# Side-chain swaps in a minibinder against an ArsR family regulator

The target is an ArsR family transcriptional regulator from Candidatus Lokiarchaeota archaeon.

Target sequence: MNEISNYISEFLKAFSDQTRLDILYLVQKEPRTSADLQETLQKSQSTISQHLKILISNNLIIFEKKDKENLYSIKDSATSNFLSEVNTFVIQKNKEKLEDFIDSDLRDILP

Starting binder sequence: SDEAELARLQKQNRKGAKKLKKFEKNLFGMFDEQLEFNTPEGSAAALKQFAKFIKDGKKLIKVHRKVVALEDKIGKRLGLN

Predicted complex (target, then binder):
Amino acid sequence: MNEISNYISEFLKAFSDQTRLDILYLVQKEPRTSADLQETLQKSQSTISQHLKILISNNLIIFEKKDKENLYSIKDSATSNFLSEVNTFVIQKNKEKLEDFIDSDLRDILP
Amino acid sequence: SDEAELARLQKQNRKGAKKLKKFEKNLFGMFDEQLEFNTPEGSAAALKQFAKFIKDGKKLIKVHRKVVALEDKIGKRLGLN
């Protein structure tokens, strides 16, 4: 039985790699070539190629051929907005962790 | 002497608490202004500041524990506890 949770799990796996996240936020800012990604992230061509394939297969990025290179960008504005919302959510959850530390560990020390 | 060390630690504890409280105020002021949270660079800076606050907070807790321990030691020596 195919449950929505299985689809969500497979989709989230596309985001669970540090190199893929770095690629996503770099191409969100501006389109990038594979060579630029290799240099910026200090990763081999084969590593970058594998990650780009995964991102394309999940409809997160697209490319167009320009001269002799592929130029990669975020698939659409909805995908770009999702990345920004994830960023905001992570910050909020870390802010809550900070508030918990203040309330539990610093309550009697700080005025 | 224990009394001299206690005075030194109490001063360190008071200064540290003031610095950390100011740091807390600045961090939450940053949230109110919502500066740079919508970019990867701003998010990274904010997370680094959160980690620094927790590190500084743990350091202050250690100083506080030393103050309490030394107060207890002196109190026992003087028959006050």
């Amino acid at each position: 039985m195919n449950e929505i949770s299985n689809y969500i799990s497979e989709f989230l796996k596309a985001f669970s790699d540090q190199t893929r996240l770095d690629i996503l936020y770099l191409v969100q800012k501006e389109p990038r070539t594979s060579a630029d990604l290799q240099e910026t992230l200090q990763k081999s061509q084969s590593t970058i190629s594998q990650h780009l394939k995964i991102l394309i297969s999940n409809n997160l990025i697209i490319f167009e051929k320009k001269d002799k290179e592929n130029l990669y960008s975020i698939k659409d504005s909805a995908t770009s907005n999702f990345l920004s919302e994830v960023n905001t959510f992570v910050i909020q959850k870390n802010k809550e962790k900070l508030e918990d530390f203040i309330d539990s560990d610093l309550r009697d020390i700080l005025p | 002497s224990d009394e001299a060390e206690l005075a030194r630690l109490q001063k360190q504890n008071r200064k540290g608490a003031k610095k950390l409280k100011k740091f807390e105020k600045n961090l939450f002021g940053m949230f109110d202004e919502q500066l740079e949270f919508n970019t990867p660079e701003g998010s990274a800076a904010a997370l680094k500041q959160f980690a620094k606050f927790i590190k500084d907070g743990k350091k202050l807790i250690k100083v506080h524990r030393k103050v309490v321990a030394l107060e207890d030691k002196i109190g026992k020596r003087l028959g006050l506890n």

All structures and binding effects here are computational predictions, not measurements.

## 1. R8K and S43G

Binder R8, in the first helix, has no lasting contact with the target. S43, in the second helix, hydrogen-bonds to target N87 and rests against I91.

The pair is predicted to be neutral, and the starting design remains the parent. K8 also makes no lasting contact. G43 loses the hydrogen bond and only grazes I91, but binder F37 now meets I91, which may compensate.

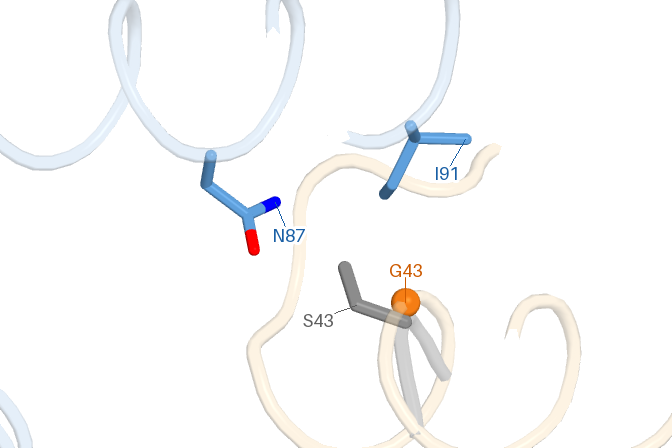
S43G beside target N87 and I91, with the old side chain gray, the new one orange and target residues blue. Dashes in these pictures mark polar contacts in a single prediction; the text goes by what most predictions agree on, which may be fewer bonds.

## 2. E24Q and F31W

Both swaps fall in the binder's first helix, where E24 lies against target I102 and F31 against K95.

Predicted affinity is essentially unchanged, so the parent stays. Q24 keeps the I102 contact, suggesting that it needs no negative charge. The larger W31 reaches target I91 and Q92 as well as K95, without apparent benefit.

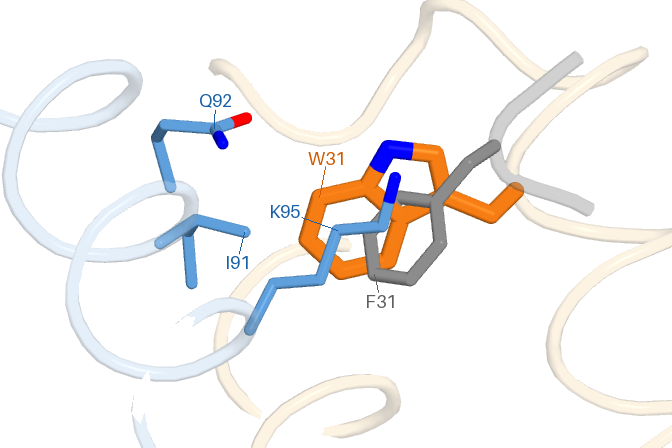
F31W with target I91, Q92 and K95.

## 3. F28Y and F50D

Binder F28 sits against target K95, L98, E99 and I102. From the second helix, F50 covers N94, K95 and L98.

This variant underperforms in silico and is dropped. Y28 only brushes E99, and D50 retains just L98. A short, charged aspartate is probably a poor substitute for a ring over this partly hydrophobic surface, though either swap could be responsible.

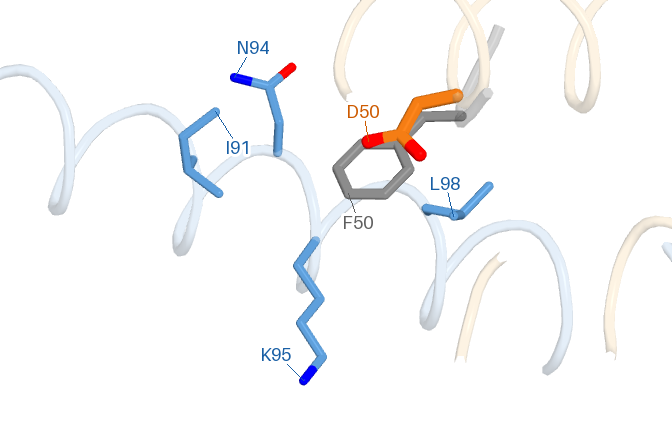
F50D with target I91, N94, K95 and L98.

## 4. F28Y and T39A

The swap at binder F28, which contacts target K95, L98, E99 and I102, now comes with one at T39, a loop residue grazing N87.

The combination is predicted to boost binding and becomes the parent. Y28 keeps the phenylalanine's contacts, while A39 remains marginal. Binder L27 gains target L98 and F31 gains N94 and L98, although F50 loses K95. Closer seating of the first helix may explain the gain, which neither swap can claim alone. The result also points to F50D as the previous variant's liability.

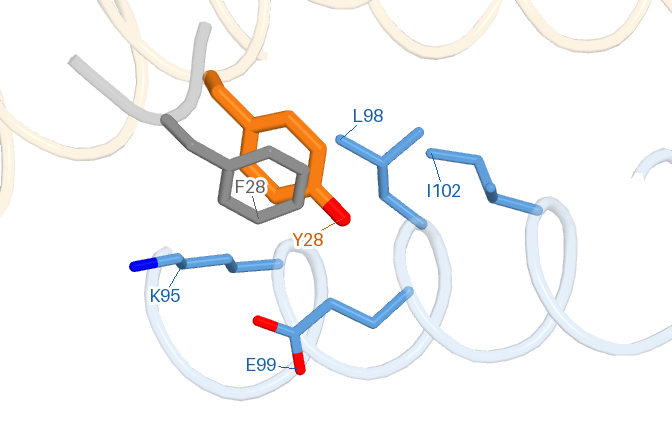
F28Y with target K95, L98, E99 and I102.

## 5. Y28E and G57M

Binder Y28 spans target K95, L98, E99 and I102. G57, in the second helix, lies at the edge of contact with F101 and L106.

The swaps are predicted to destabilize the complex severely and are discarded. No reliable binding arrangement emerges, so new contacts cannot be assigned. Glutamate would replace a ring with a charge near L98, I102 and the acidic E99, while methionine might crowd the space that glycine leaves open.

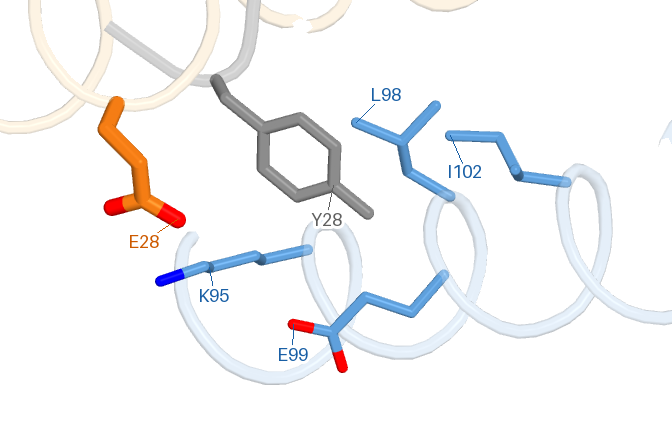
Y28E with target K95, L98, E99 and I102, the variant overlaid on the parent's pose.

## 6. S43V and L47V

These binder positions are a helical turn apart. S43 hydrogen-bonds to target N87 and touches I91, while L47 meets I91 and N94.

Predicted affinity is much lower, and the parent is retained. V43 touches N87 and I91 but cannot form the hydrogen bond. V47 loses I91 and scarcely reaches N94, while binder N38 gains target S84. Since glycine was tolerated at 43, the missing bond alone seems an insufficient explanation. Branching at 43 or shorter reach at 47 may matter more.

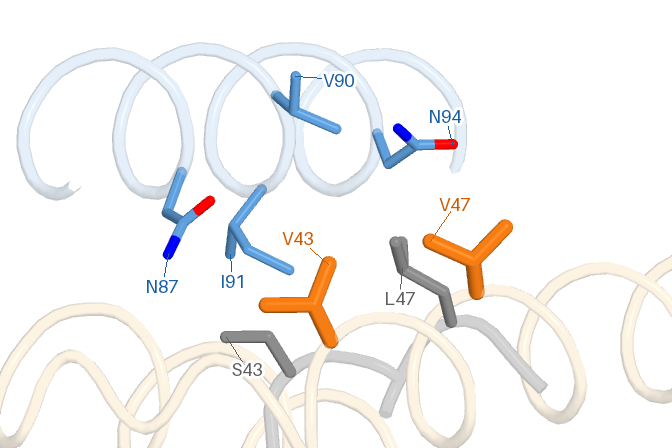
S43V and L47V with target N87, V90, I91 and N94.

## 7. F50Y and L60V

In the current parent, binder F50 contacts target N94, K97 and L98. Farther along the second helix, L60 leans on I109.

The pair is predicted to be deleterious and is not kept. Y50 exchanges K97 for K95, and V60 hardly reaches I109. Binder Y28 loses K95, L98 and E99. Binder I54 gains L98, and K21 hydrogen-bonds to the backbone of target P111, but these additions apparently fail to offset the looser fit at 28 and 60.

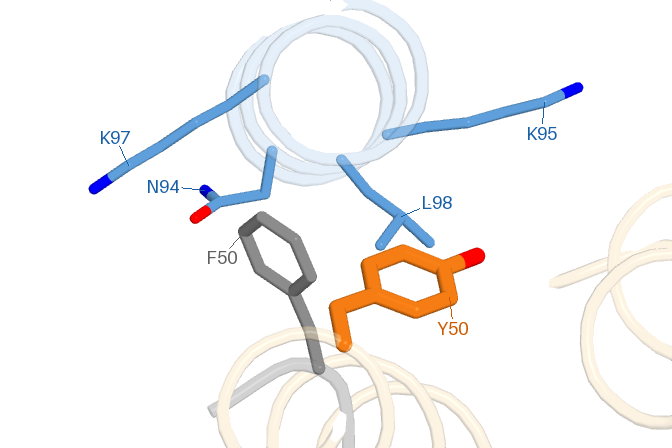
F50Y with target N94, K95, K97 and L98.

## 8. L20I and E24A

On the binder's first helix, L20 touches target L106 and L110, and E24 touches I102.

In silico, the variant performs about as well as the parent, which stays. I20 keeps only L110, and A24 makes slight contact with I102. The tolerance for thinner packing suggests that these positions are secondary supports.

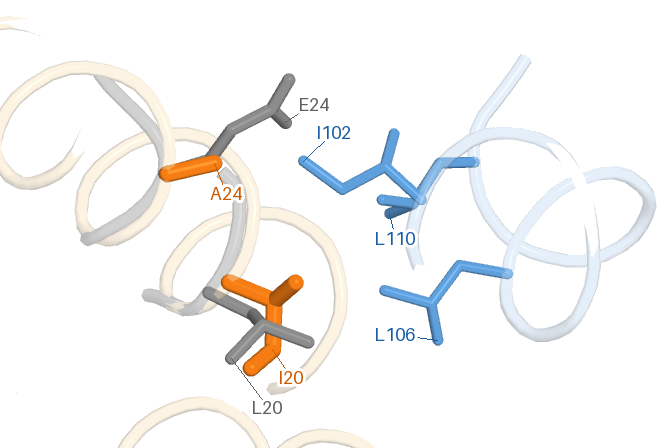
L20I and E24A with target I102, L106 and L110.

## 9. F31W and I61K

Binder F31 now lies across target I91, N94, K95 and L98. I61, in the second helix, meets D105, L106 and I109.

Together the swaps are predicted to diminish binding, and both are dropped. W31 gains Q92 but gives up N94 and L98. K61 forms a salt bridge with D105 and keeps I109, yet loses L106. Binder L20 also loses L106, and Y28 loses L98 and I102. The new charge pair probably cannot repay so much hydrophobic contact. Tryptophan's earlier neutrality, on a different parent, does not clear it here.

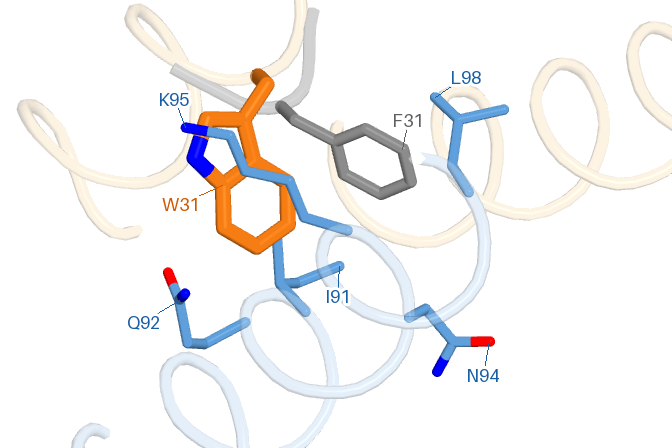
F31W with target I91, Q92, N94, K95 and L98.

## 10. Q34R and F53E

Binder Q34, late in the first helix, rests against target I91. F53 occupies a hydrophobic patch formed by L98, F101, I102 and L106.

This variant underperforms badly in silico, leaving the parent in place. R34 has no lasting contact, and E53 keeps only L98. Binder Y28 loses K95, L98 and E99, and E24 comes near the like charge of target D103. New contacts from binder L27 to K95 and from F37 to N87 do not rescue it. Putting a carboxylate into the hydrophobic patch is the likeliest cost.

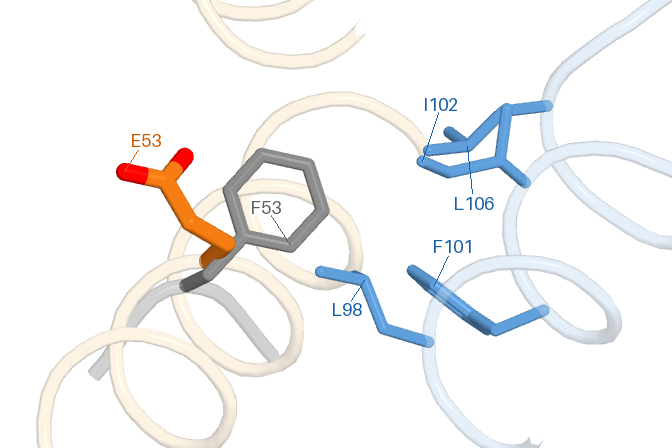
F53E with target L98, F101, I102 and L106.

## 11. P40T and S43Y

Binder P40 begins the second helix and lies against target Y25. S43 contacts I91 and hydrogen-bonds to N87.

The changes are predicted to be strongly deleterious and are rejected. T40 leaves Y25 and just grazes N87, while Y43 keeps I91 without the hydrogen bond. Binder F31 loses I91 and N94, and Q34 loses I91. The bulky tyrosine may wedge this end of the interface open, though losing proline could contribute.

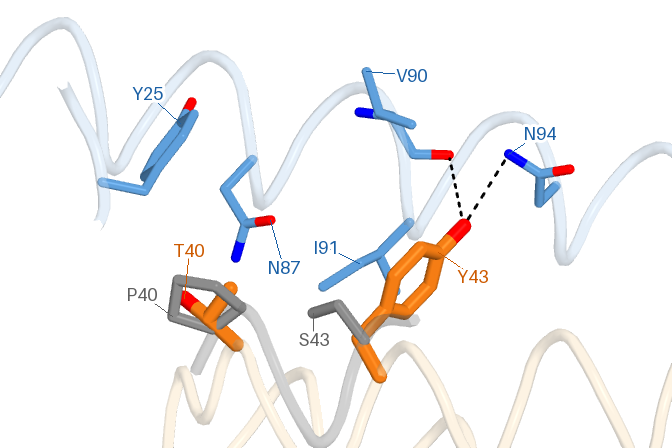
S43Y and P40T with target Y25, N87, V90, I91 and N94.

## 12. E24P and I61L

Binder E24 touches target I102 from within the first helix, and I61 contacts D105, L106 and I109.

Predicted affinity falls sharply, so neither swap is carried forward. Both new residues keep their predecessors' partners. Binder L20 loses L106, while L35 gains target T88 and N38 hydrogen-bonds to S84. These shifts do little to explain the drop. Proline lacks the backbone NH that a helix needs and may distort it, which would fit the tolerance for glutamine and alanine here.

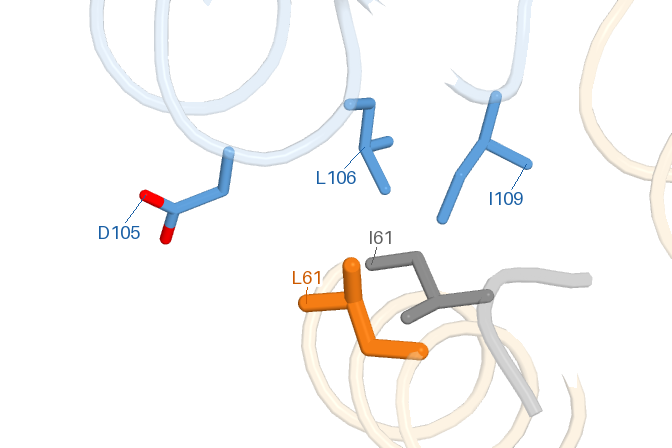
I61L with target D105, L106 and I109.

## 13. E24K and K58V

Binder E24 lies against target I102, while K58, in the second helix, only skims F101.

The predicted effect is neutral, and the parent is unchanged. K24 still meets I102, and V58 remains marginal. Position 24 appears to accept either charge, plausibly because the contact uses the side chain's hydrocarbon stem.

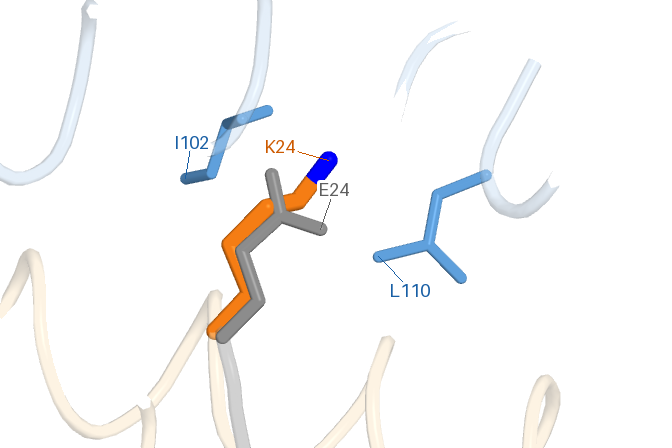
E24K with target I102 and L110.

## 14. P40N and L47I

Binder P40 contacts target Y25, and L47 sits against I91 and N94.

The variant is predicted to weaken binding and is set aside. N40 and I47 keep the same partners, and binder K21 adds a hydrogen bond to the backbone of target P111, so the contacts do not explain the loss. Proline's rigidity at the helix start or leucine's shape may matter.

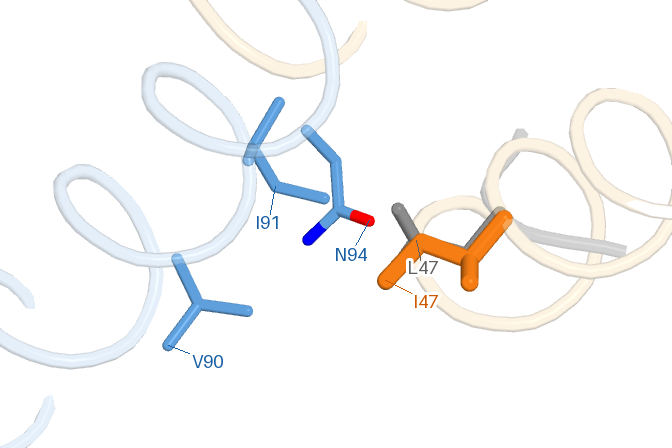
L47I with target V90, I91 and N94.

## 15. N13L and A39N

Binder N13, in the first helix, has no persistent target contact. A39, in the loop, grazes target N87.

The pair is predicted to be beneficial, and this variant becomes the parent. L13 lightly touches target I109, and N39 stays at the fringe of N87. Such faint contacts leave the gain largely unexplained. Leucine may favor the helix, and asparagine may suit the loop's turn, but their effects are not separated.

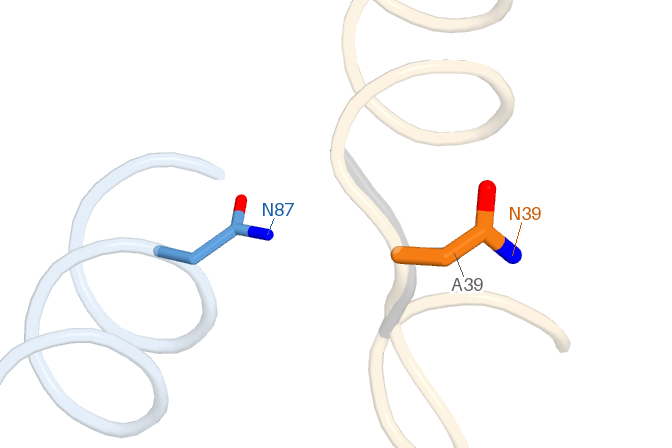
A39N with target N87.

## 16. S43T and L60Q

Binder S43 hydrogen-bonds to target N87 and meets I91, while L60 lies against I109.

These swaps are predicted to destabilize the complex greatly, and the parent stands. T43 preserves both interactions, but Q60 makes only glancing contact with I109. Binder L20 loses L106, and N38 loses a hydrogen bond to target T88. A polar amide probably suits I109 poorly. Threonine's extra methyl may also disturb the neighboring loop, consistent with a preference for little bulk at 43.

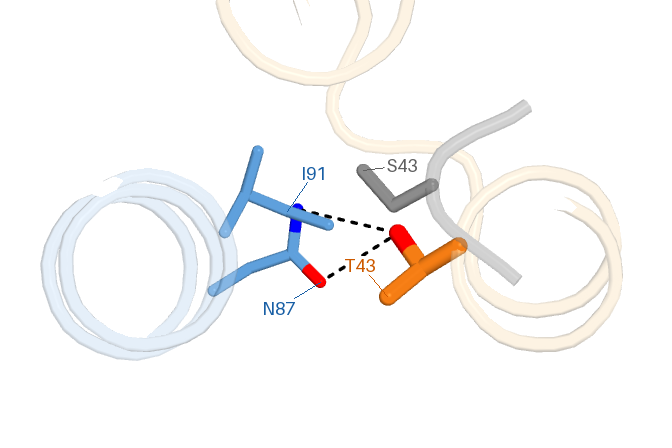
S43T with target N87 and I91.

## 17. P40R and E41D

At the start of the binder's second helix, P40 rests against target Y25 and E41 forms a salt bridge with K29.

Predicted affinity is lower, so the variant is dropped. R40 still contacts Y25, but D41 has no stable partner. Binder N38 gains a hydrogen bond to the backbone of target S84. Aspartate carries glutamate's charge on a shorter side chain and probably cannot reach K29. Removing proline may add to the cost.

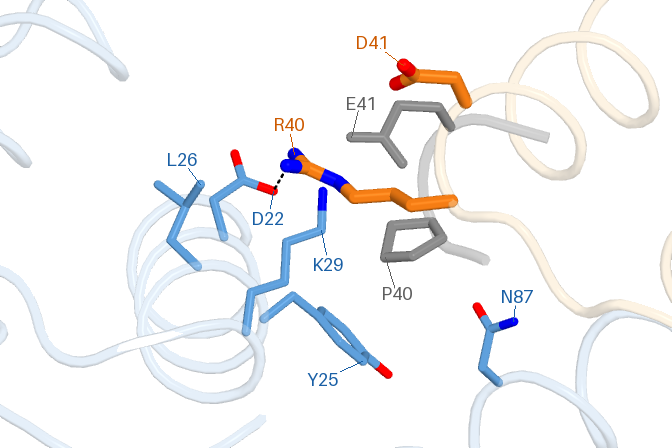
P40R and E41D with target D22, Y25, L26, K29 and N87.

## 18. E41L and L60A

Binder E41 pairs with target K29, and L60 contacts I109.

The variant underperforms the parent in silico and is not adopted. L41 cannot form the salt bridge and finds no lasting contact. A60 still touches I109, as binder A17 now does, but L20 loses L106. Binder N38 hydrogen-bonds to the backbone of target S84. The missing charge pair and reduced hydrophobic bulk could both contribute.

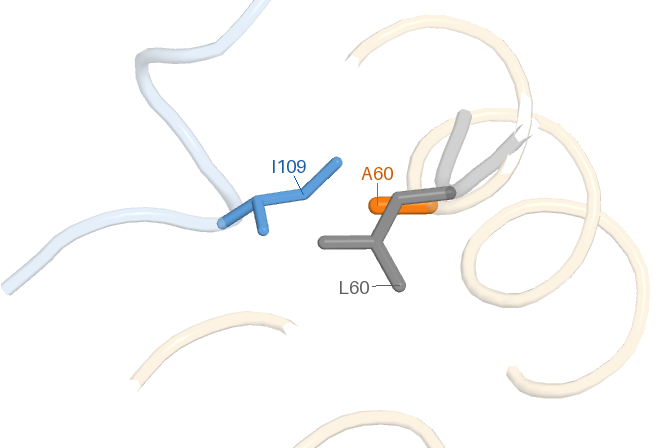
L60A with target I109.

## What the predictions favor for this target

The best design is variant 15, which differs from the start by N13L, F28Y and T39N. Its interface is modelled with confidence, and it far outperforms the starting design in silico.

Final binder sequence: SDEAELARLQKQLRKGAKKLKKFEKNLYGMFDEQLEFNNPEGSAAALKQFAKFIKDGKKLIKVHRKVVALEDKIGKRLGLN

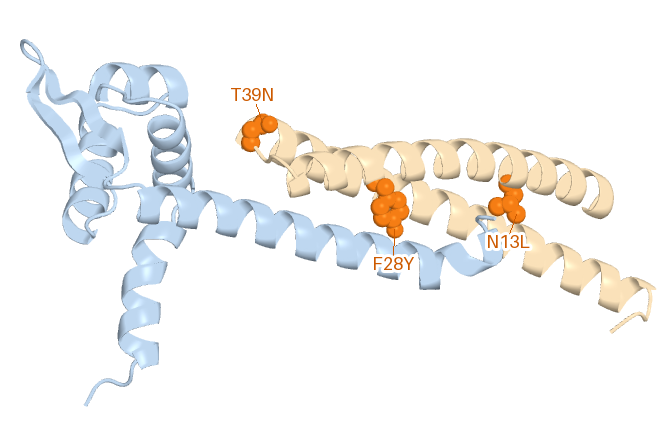
The final complex, with the target pale blue, the binder pale orange and side chains that differ from the start as orange spheres.

The predictions favor hydrophobic coverage of the target helix from I91 to I109, although paired swaps make each position's contribution an inference. Binder Y28, F31, F50 and F53 surround target L98 with aromatic rings, and F53 extends to F101, I102 and L106. Leucine at 47 suits I91 and N94, while L60 and I61 provide aliphatic cover for I109.

Near the binder's loop, the favored pattern is proline at 40 against target Y25, glutamate at 41 reaching K29, and a very small residue at 43 beside N87 and I91. In the final model, binder N38 also hydrogen-bonds to target N87 and T88, and D32 pairs with K95. Binder positions 8, 20, 24 and 58 tolerate some variation.

The predictions argue against acidic replacements for the central rings, added bulk at 43 or 57, shorter or polar side chains at 60, and proline within the first helix. They also disfavor trading hydrophobic contact for a salt bridge at 61.